The starting design is a 67-residue minibinder that wraps three helices and their connecting loops around its target, a bacterial restriction system protein containing an Mrr-like N-terminal domain.

Target: MMSYTRKYIEGKKYSQDDLIPVIVLILGVSGGRAHKKYVEEKVYDLFRNEFSKDLYHKKVANYNVPRWKHDIAWAKERAKQIHNYMKSAKESGRGTWELSSKGKEYFEQLLDELKKLKNDDRTIHSSRRSETVPLISDDRR

Starting design: QADYSDVFESADDLLRYFVRDGLGGFPPHVPSSEQYAKLDARMEAKIARAGNNDIEVLDEDDDDDLQ

Computed backbone of the complex, before any changes:
């Protein structure tokens, strides 16, 4: 069965669910909570090259919103309802998205992994810079 | 307080780095297709009841305050 998350953002093969860690990171670096409009605008800006394309501006089914906004809303509801990463609307207040305790733990895990990845990149690039730049960029000519 | 300043210059630097180089490498656990289908159906029903198919209804208090 094809997953509901098989919708890919152009330019990189990732699912709609890949927006879940993006939302969690935005909230985490914002003190654990933010207004939904801020999060929506931040996600759009991060994916501007992809979300500006016509495919993401088509309205989805009967909804009066573009695809990019639909994809954010569905990722948020999955983060909240399935993964328990977000507080209820009662706790956070209407229009405010806020990480739960589990969401904060997930944020810290993501942050730790990103720090490791960044430090590995610095080490690899520093020691191999002169040899690895981009024979591949010539499309194997 | 997020403790990212020892590696990333700013929150934006961290976020752009994740989207560029981290995306897809740390996915959440994938639930069953039945769980996704039930949630999707519930969300679609909630939007349909709003009367103008406005997805903003997903961000309002549902019945949490009334329970």
């Amino acid at each position: 069965m094809m997953s509901y998350t098989r919708k890919y953002i152009e330019g990189k093969k990732y699912s709609q669910d890949d927006l879940i860690p993006v939302i969690v990171l935005i909230l985490g670096v914002s003190g654990g909570r933010a207004h939904k409009k801020y999060v929506e605008e931040k996600v759009y800006d991060l994916f501007r090259n992809e979300f500006s394309k016509d495919l993401y501006h088509k309205k989805v089914a009967n909804y009066n919103v573009p695809r990019w906004k639909h994809d954010i809303a569905w990722a948020k509801e999955r983060a909240k309802q399935i993964h328990n990463y977000m507080k209820s609307a009662k706790e956070s207040g209407r229009g405010t998205w806020e990480l739960s305790s589990k969401g904060k733990e997930y944020f810290e895990q993501l942050l730790d992994e990103l720090k490791k990845l960044k430090n590995d990149d610095r080490t690899i690039h520093s020691s191999r810079r002169s040899e690895t730049v981009p024979l591949i960029s010539d499309d194997r000519r | 307080q997020a403790d990212y300043s020892d590696v990333f210059e700013s929150a934006d630097d961290l976020l752009r780095y994740f989207v560029r180089d981290g995306l897809g490498g740390f996915p959440p656990h994938v639930p069953s297709s039945e769980q996704y289908a039930k949630l999707d159906a519930r969300m679609e029903a909630k939007i349909a009841r709003a009367g103008n198919n406005d997805i903003e209804v997903l961000d309002e208090d549902d019945d949490d305050d009334l329970q």

The binder's first helix lays L14, L15, Y17, F18 and V19 on a hydrophobic surface that includes target L25, L46 and L114. A loop carrying F26 leads to the second helix, which rests along target W74, R78 and I82, and an acidic stretch then meets target K36 and K76. Every structure and outcome here comes from computational prediction, and none has been measured in an experiment.

## Round 1: V19T/Y36Q/R42H

Binder V19 sits against target L46 and F47, while R42 grazes target Q81. Binder Y36 hydrogen-bonds to target D17 and packs against R78 and I82. With the three mutations, predicted binding is weaker, so the starting design stays. T19 keeps only target F47, Q36 trades the ring's contacts for a hydrogen bond to target R78, and H42 bonds to target Q81. Binder D40 also loses its salt bridge to target R78. Lost packing is a likely cause, though no single mutation can be blamed.

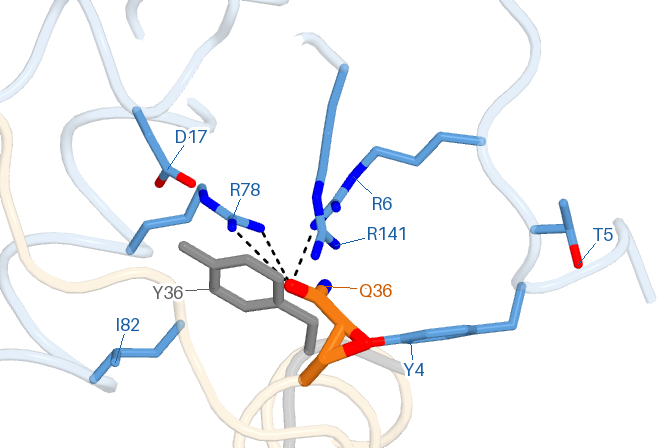
Y36Q, with the old side chain in gray, the new one in orange, and target residues including D17, R78 and I82 in blue. Throughout, dashed lines are the polar contacts of just the one model drawn; some don't hold up in repeat predictions, and the text doesn't count them.

## Round 2: D21E/F26E/M43E

Binder D21 lies near the like-charged target D121, F26 covers target L110 and E113, and M43 rests on target W74 and E77. Predicted binding weakens, and the set is dropped. The binder shifts, and none of the new glutamates makes more than a glancing contact. Putting acids in place of hydrophobic side chains next to target glutamates probably costs packing and adds repulsion.

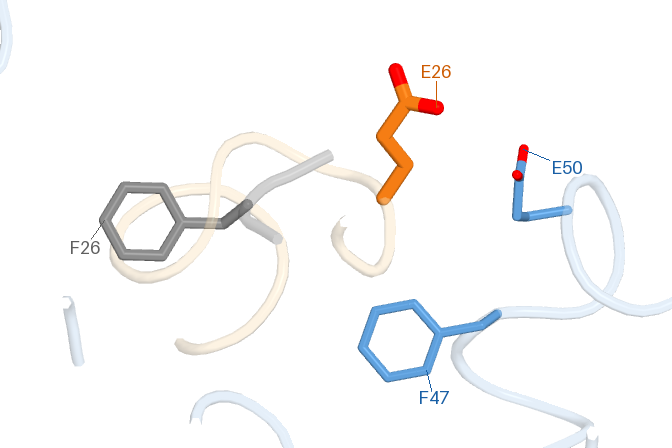
F26E near target F47 and E50, with the old binder laid onto the new pose.

## Round 3: F18L

Binder F18 nestles among target P21, V22, L25 and L114. Leucine leaves predicted binding about the same and is not kept. It reaches the same residues, suggesting that this patch can do without an aromatic ring.

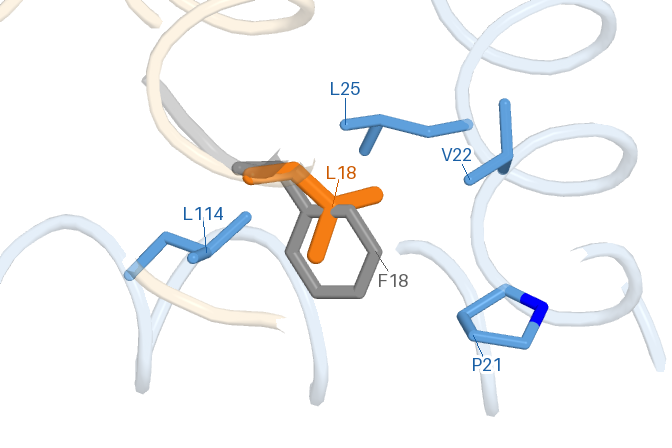
F18L among target P21, V22, L25 and L114.

## Round 4: F8M/P27A/I47M/E60I

Binder F8 lies across target L114, K115 and K118, P27 skims target Y106, I47 meets target Y63, and E60 leans on target R94. There is no clear change in predicted binding, and the starting design remains. M8 holds only target K118 and M47 stays on target Y63, while A27 finds target D17 and I60 moves to target E77 and Q81. Gains and losses may cancel.

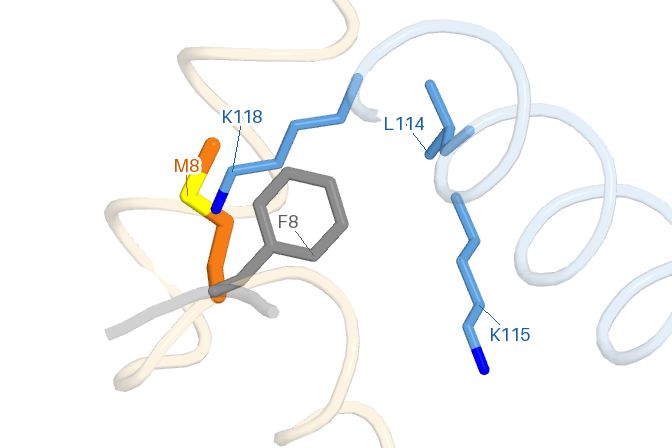
F8M beside target L114, K115 and K118.

## Round 5: N53D

Binder N53 touches target N62 and Y63 and hydrogen-bonds to the N62 backbone. Predicted binding holds steady, and the mutation is set aside. D53 has no lasting contact with the target, so the asparagine's interactions seem to contribute little.

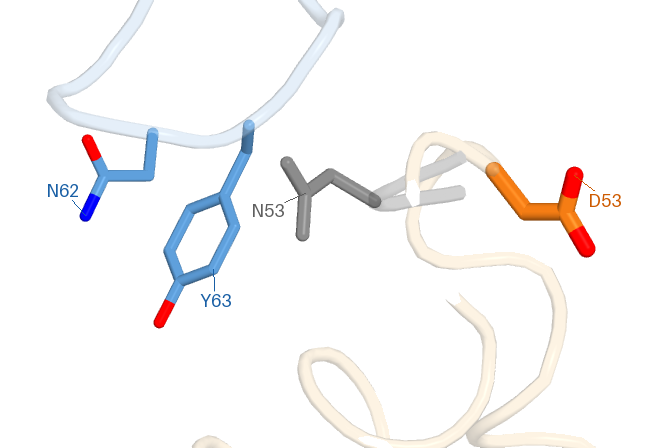
N53D next to target N62 and Y63.

## Round 6: E44D

Binder E44 only brushes target Y63 and W74. Shortening it makes little difference to predicted binding, so glutamate stays. D44 gains a hydrogen bond to target Y63, but such a bond may do little more than replace one to water.

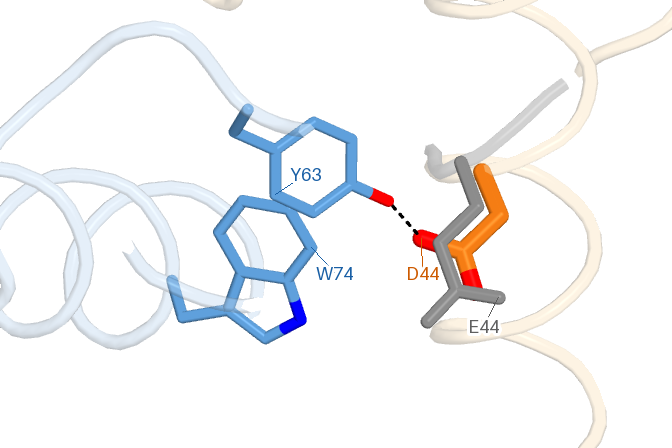
E44D with target Y63 and W74.

## Round 7: D13E

Binder D13 is just within reach of target K118. With glutamate there, predicted binding is essentially unchanged, and the mutation is not adopted. The longer side chain does form a salt bridge with that lysine, perhaps too flexible a pairing to add much.

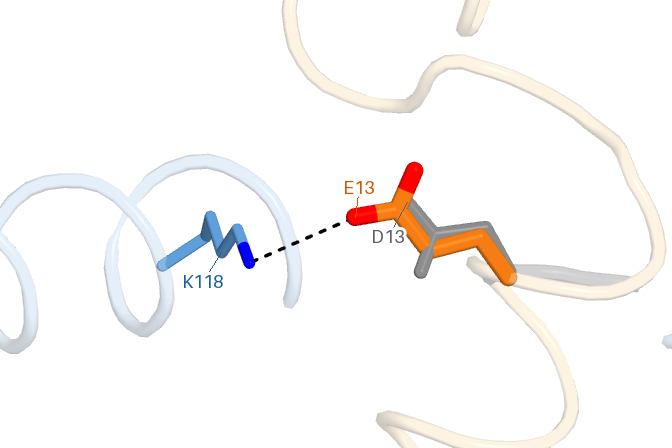
D13E beside target K118.

## Round 8: V19W/G24W/D40N

Binder V19 contacts target L46 and F47, G24 grazes target D18, and D40 forms a salt bridge with target R78. This combination gives weaker predicted binding and is discarded. W19 keeps the valine's partners, and W24 spreads over target R6, I9, D18 and F47. However, binder L23 loses target D18 and F47, and N40 cannot make the salt bridge. The added bulk may displace useful packing just as a charge pair disappears.

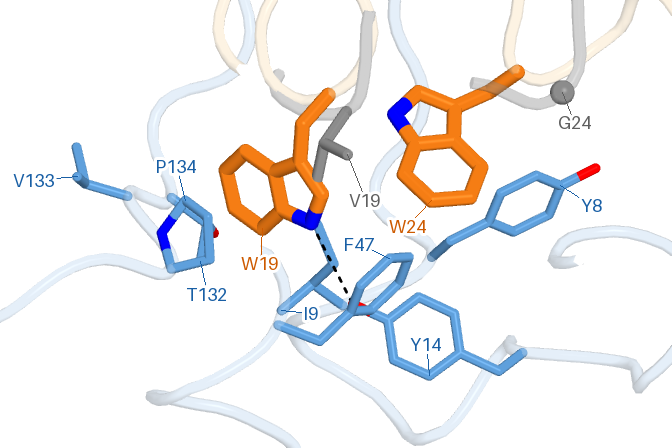
V19W and G24W with target residues including Y8, I9, Y14 and F47.

## Round 9: G22H

Binder G22, at the end of the first helix, makes only faint contact with target L114 and L117. Predicted binding is stronger, and the G22H variant becomes the best design so far. The histidine packs against both leucines, while binder F26 gains target L117 and binder P28 gains target Y85. The ring probably fills space over a hydrophobic surface that glycine leaves uncovered.

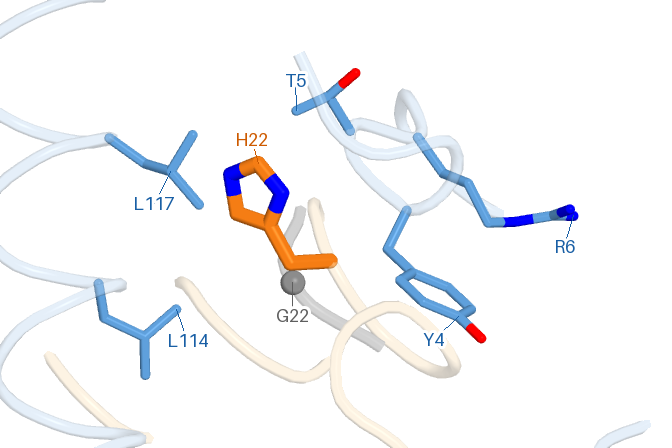
G22H with target residues including L114 and L117.

## Round 10: L23D/D59N/E60R

Binder L23 rests on target D18 and F47, D59 forms salt bridges with target K36 and K76, and E60 now pairs with target R94. The mutations weaken predicted binding and are not retained. D23 loses its hold, N59 keeps contact with both lysines but no salt bridge, and R60 merely skims target A89. Both the lost leucine and the removal of negative charge from a basic patch are plausible causes.

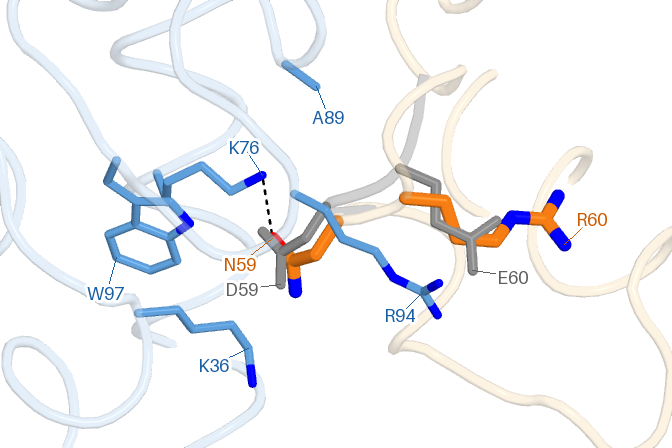
D59N and E60R near target K36, K76, A89, R94 and W97.

## Round 11: D12E/F26W/Y36Q/E56L

Binder D12 and E56 pair with target K42 and K36, respectively. Binder F26 covers target L110, E113 and L117, and Y36 engages target D17, R78 and I82. Predicted binding comes out weaker, leaving the G22H design in place. In a shifted pose, E12 keeps its salt bridge but approaches the like-charged target D45, and W26 lies on target Y106, L110 and E113. Q36 and L56 largely disengage. Y36Q also features in round 1, which casts suspicion on it without isolating it.

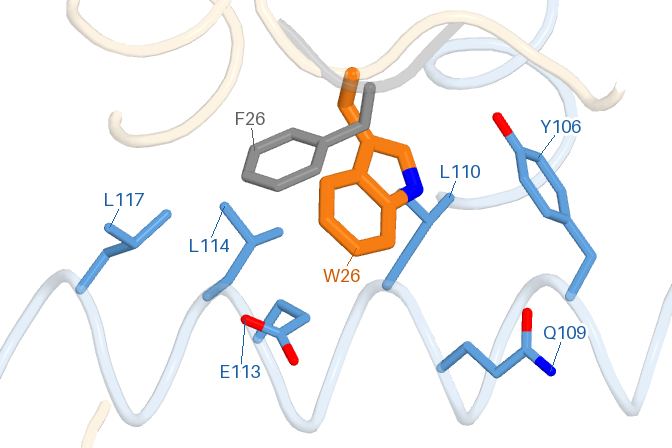
F26W with target residues including Y106, L110, E113 and L117.

## Round 12: P31A

Binder P31, in the loop before the second helix, sits on target I82. Alanine has no appreciable effect on predicted binding, so proline stays. A31 makes only light contact, but binder H29 and Y36 gain hydrogen bonds to target H83, which may compensate.

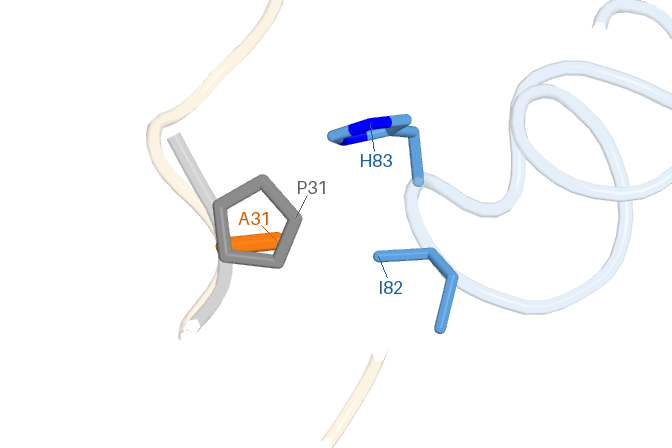
P31A beside target I82 and H83.

## Round 13: P31A/R42W/E44D/N53G

Binder P31 contacts target I82, and N53 contacts target N62 and Y63. Binder R42 lightly touches target Q81, as E44 does target Y63 and W74. Predicted binding stays level, and nothing is carried forward. D44 hydrogen-bonds to target Y63 and G53 makes a backbone-to-backbone hydrogen bond with target N64, while A31 and W42 hardly engage. The new bonds may simply offset the lost contacts.

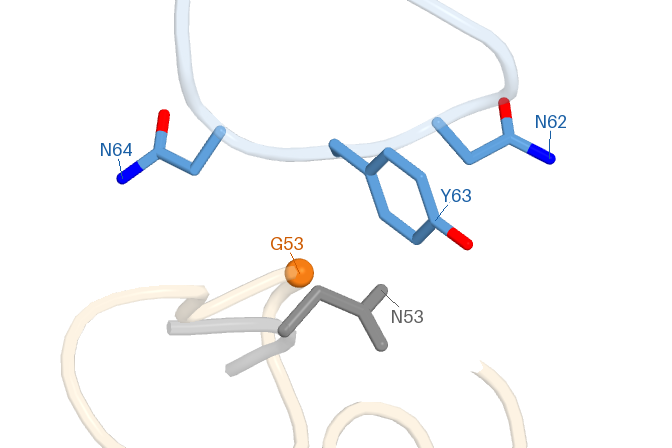
N53G alongside target N62, Y63 and N64.

## Round 14: D3R/G25R/E56D

Binder D3 bonds through its backbone to target K115 but sits near the like-charged target E108. Binder G25 has no stable partner, and E56 pairs with target K36. Together the mutations strengthen predicted binding, and all three join G22H in the best design so far. R3 forms salt bridges with target E108 and D112, despite the nearby positive K115. R25 lies against target L117, and D56 preserves the bridge to target K36. Turning repulsion into attraction is an appealing explanation, but the added packing could matter as well.

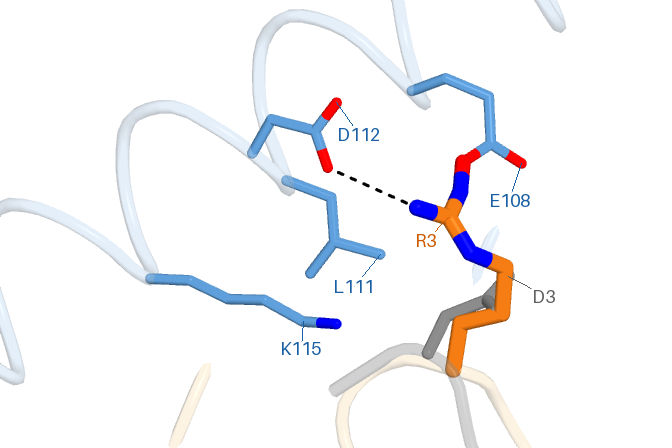
D3R with target E108, L111, D112 and K115.

## Round 15: P27A/Q35L/E44D/N53G

Binder P27 brushes target Y106, Q35 grazes target I82, and E44 skims target Y4, Y63 and W74. Binder N53 still touches target N62 and Y63. The result is stronger predicted binding, and all four mutations are kept. L35 packs against target I82, D44 and G53 bond to target Y63 and N64, and A27 remains peripheral while binder P28 regains target I20. The other three mutations have all appeared in neutral variants, so the hydrophobic contact of L35 is a candidate, although the gain may depend on the combination.

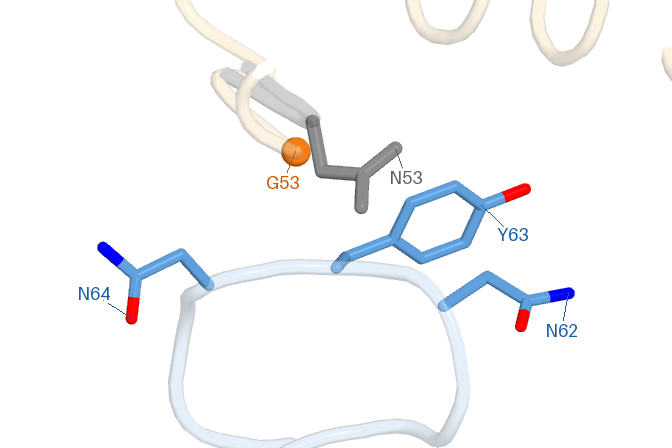
N53G at the target loop containing N62, Y63 and N64.

## Round 16: Q1P/F18L/D65E

Binder Q1 scarcely reaches target G28, D65 has no regular contact, and F18 sits among target P21, V22, L25 and L114. Predicted binding is much as before, so the round 15 design stands. Neither P1 nor E65 settles on the target, and L18 keeps the phenylalanine's partners, again suggesting that either hydrophobic side chain fits.

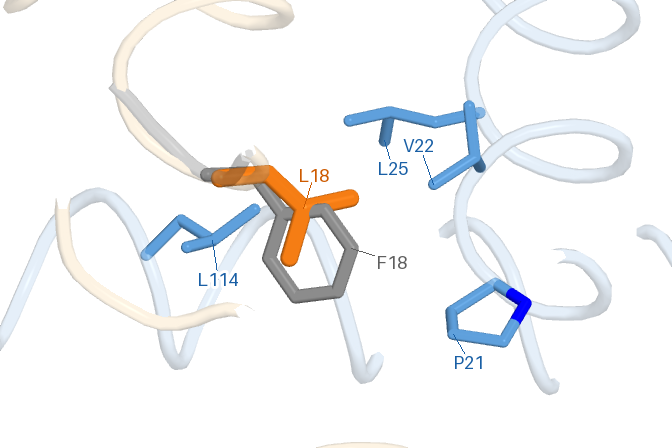
F18L surrounded by target P21, V22, L25 and L114.

## Round 17: A11K/L39I/L58K

Binder A11 faces target V29, L39 lies among target E77, R78, Q81 and I82, and L58 rests on target W74 and E77. Predicted binding is far weaker, and the set is rejected. K11 and I39 retain the same partners, whereas K58 lets go of the target and binder I55 loses target Y63. The contacts alone do not explain so large a drop. Lysines may suit these hydrophobic sites poorly, and beta-branched isoleucine may fit the helix less well than leucine.

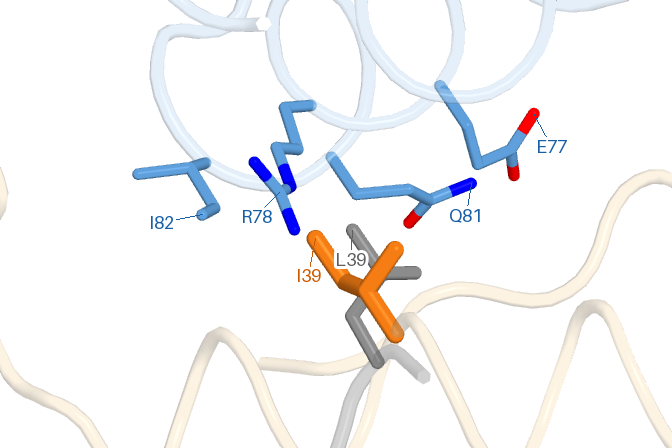
L39I among target E77, R78, Q81 and I82.

## Round 18: E60D

Binder E60 lies against target R94 and forms a salt bridge with it. The shorter acid makes predicted binding weaker, so glutamate stays. D60 pairs instead with target K76 and K80, holding R94 only through its backbone, and binder D40, R42 and D44 lose hydrogen bonds to target W74, Q81 and Y63. Since round 4 tolerates isoleucine here, this wider rearrangement may matter more than the lost salt bridge itself.

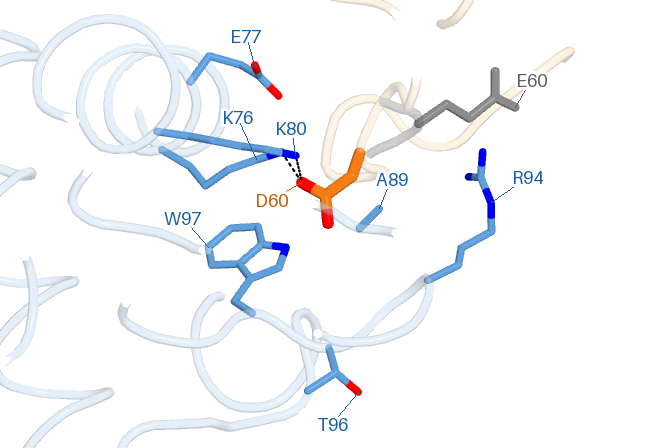
E60D with target residues including K76, K80, A89 and R94.

## What the predictions favor

The best design overall comes from round 15 and carries D3R/G22H/G25R/P27A/Q35L/E44D/N53G/E56D. Its predicted binding is far stronger than that of the starting design, and its interface is modelled with confidence.

Final design: QARYSDVFESADDLLRYFVRDHLGRFAPHVPSSELYAKLDARMDAKIARAGNGDIDVLDEDDDDDLQ

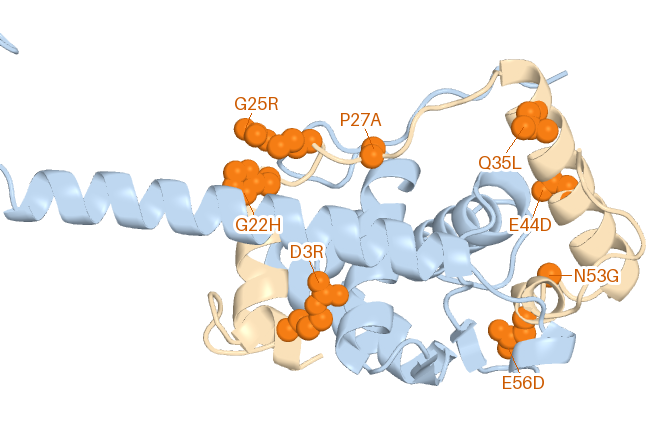
The whole final complex, with the target in pale blue, the binder in pale orange, and side chains that differ from the start as orange spheres.

The predictions favor hydrophobic coverage of two target surfaces. The one running from target L25 and F47 to L114 and L117 takes binder L15, Y17, V19, L23 and F26, with phenylalanine or leucine at 18. Histidine at binder position 22 extends that coverage and is the only gain traced to a single mutation. The surface around target W74, R78 and I82 takes binder L35, Y36, L39, M43 and L58, with the tyrosine supplying both a ring and a hydrogen bond.

Around these surfaces, the favored designs match charges: arginine at binder position 3 faces target E108, and acids at binder positions 12, 40, 56 and 59 face basic residues, with glutamate preferred over aspartate at 60. An extra polar contact alone, as at binder position 13 or 44, adds little to predicted binding. The warnings come mostly from combined mutations, but they argue against charges at binder positions 11, 23, 26, 43 and 58, tryptophans crowded around binder L23, removal of the binder's Y36 ring, and loss of the acids at its positions 40 and 59.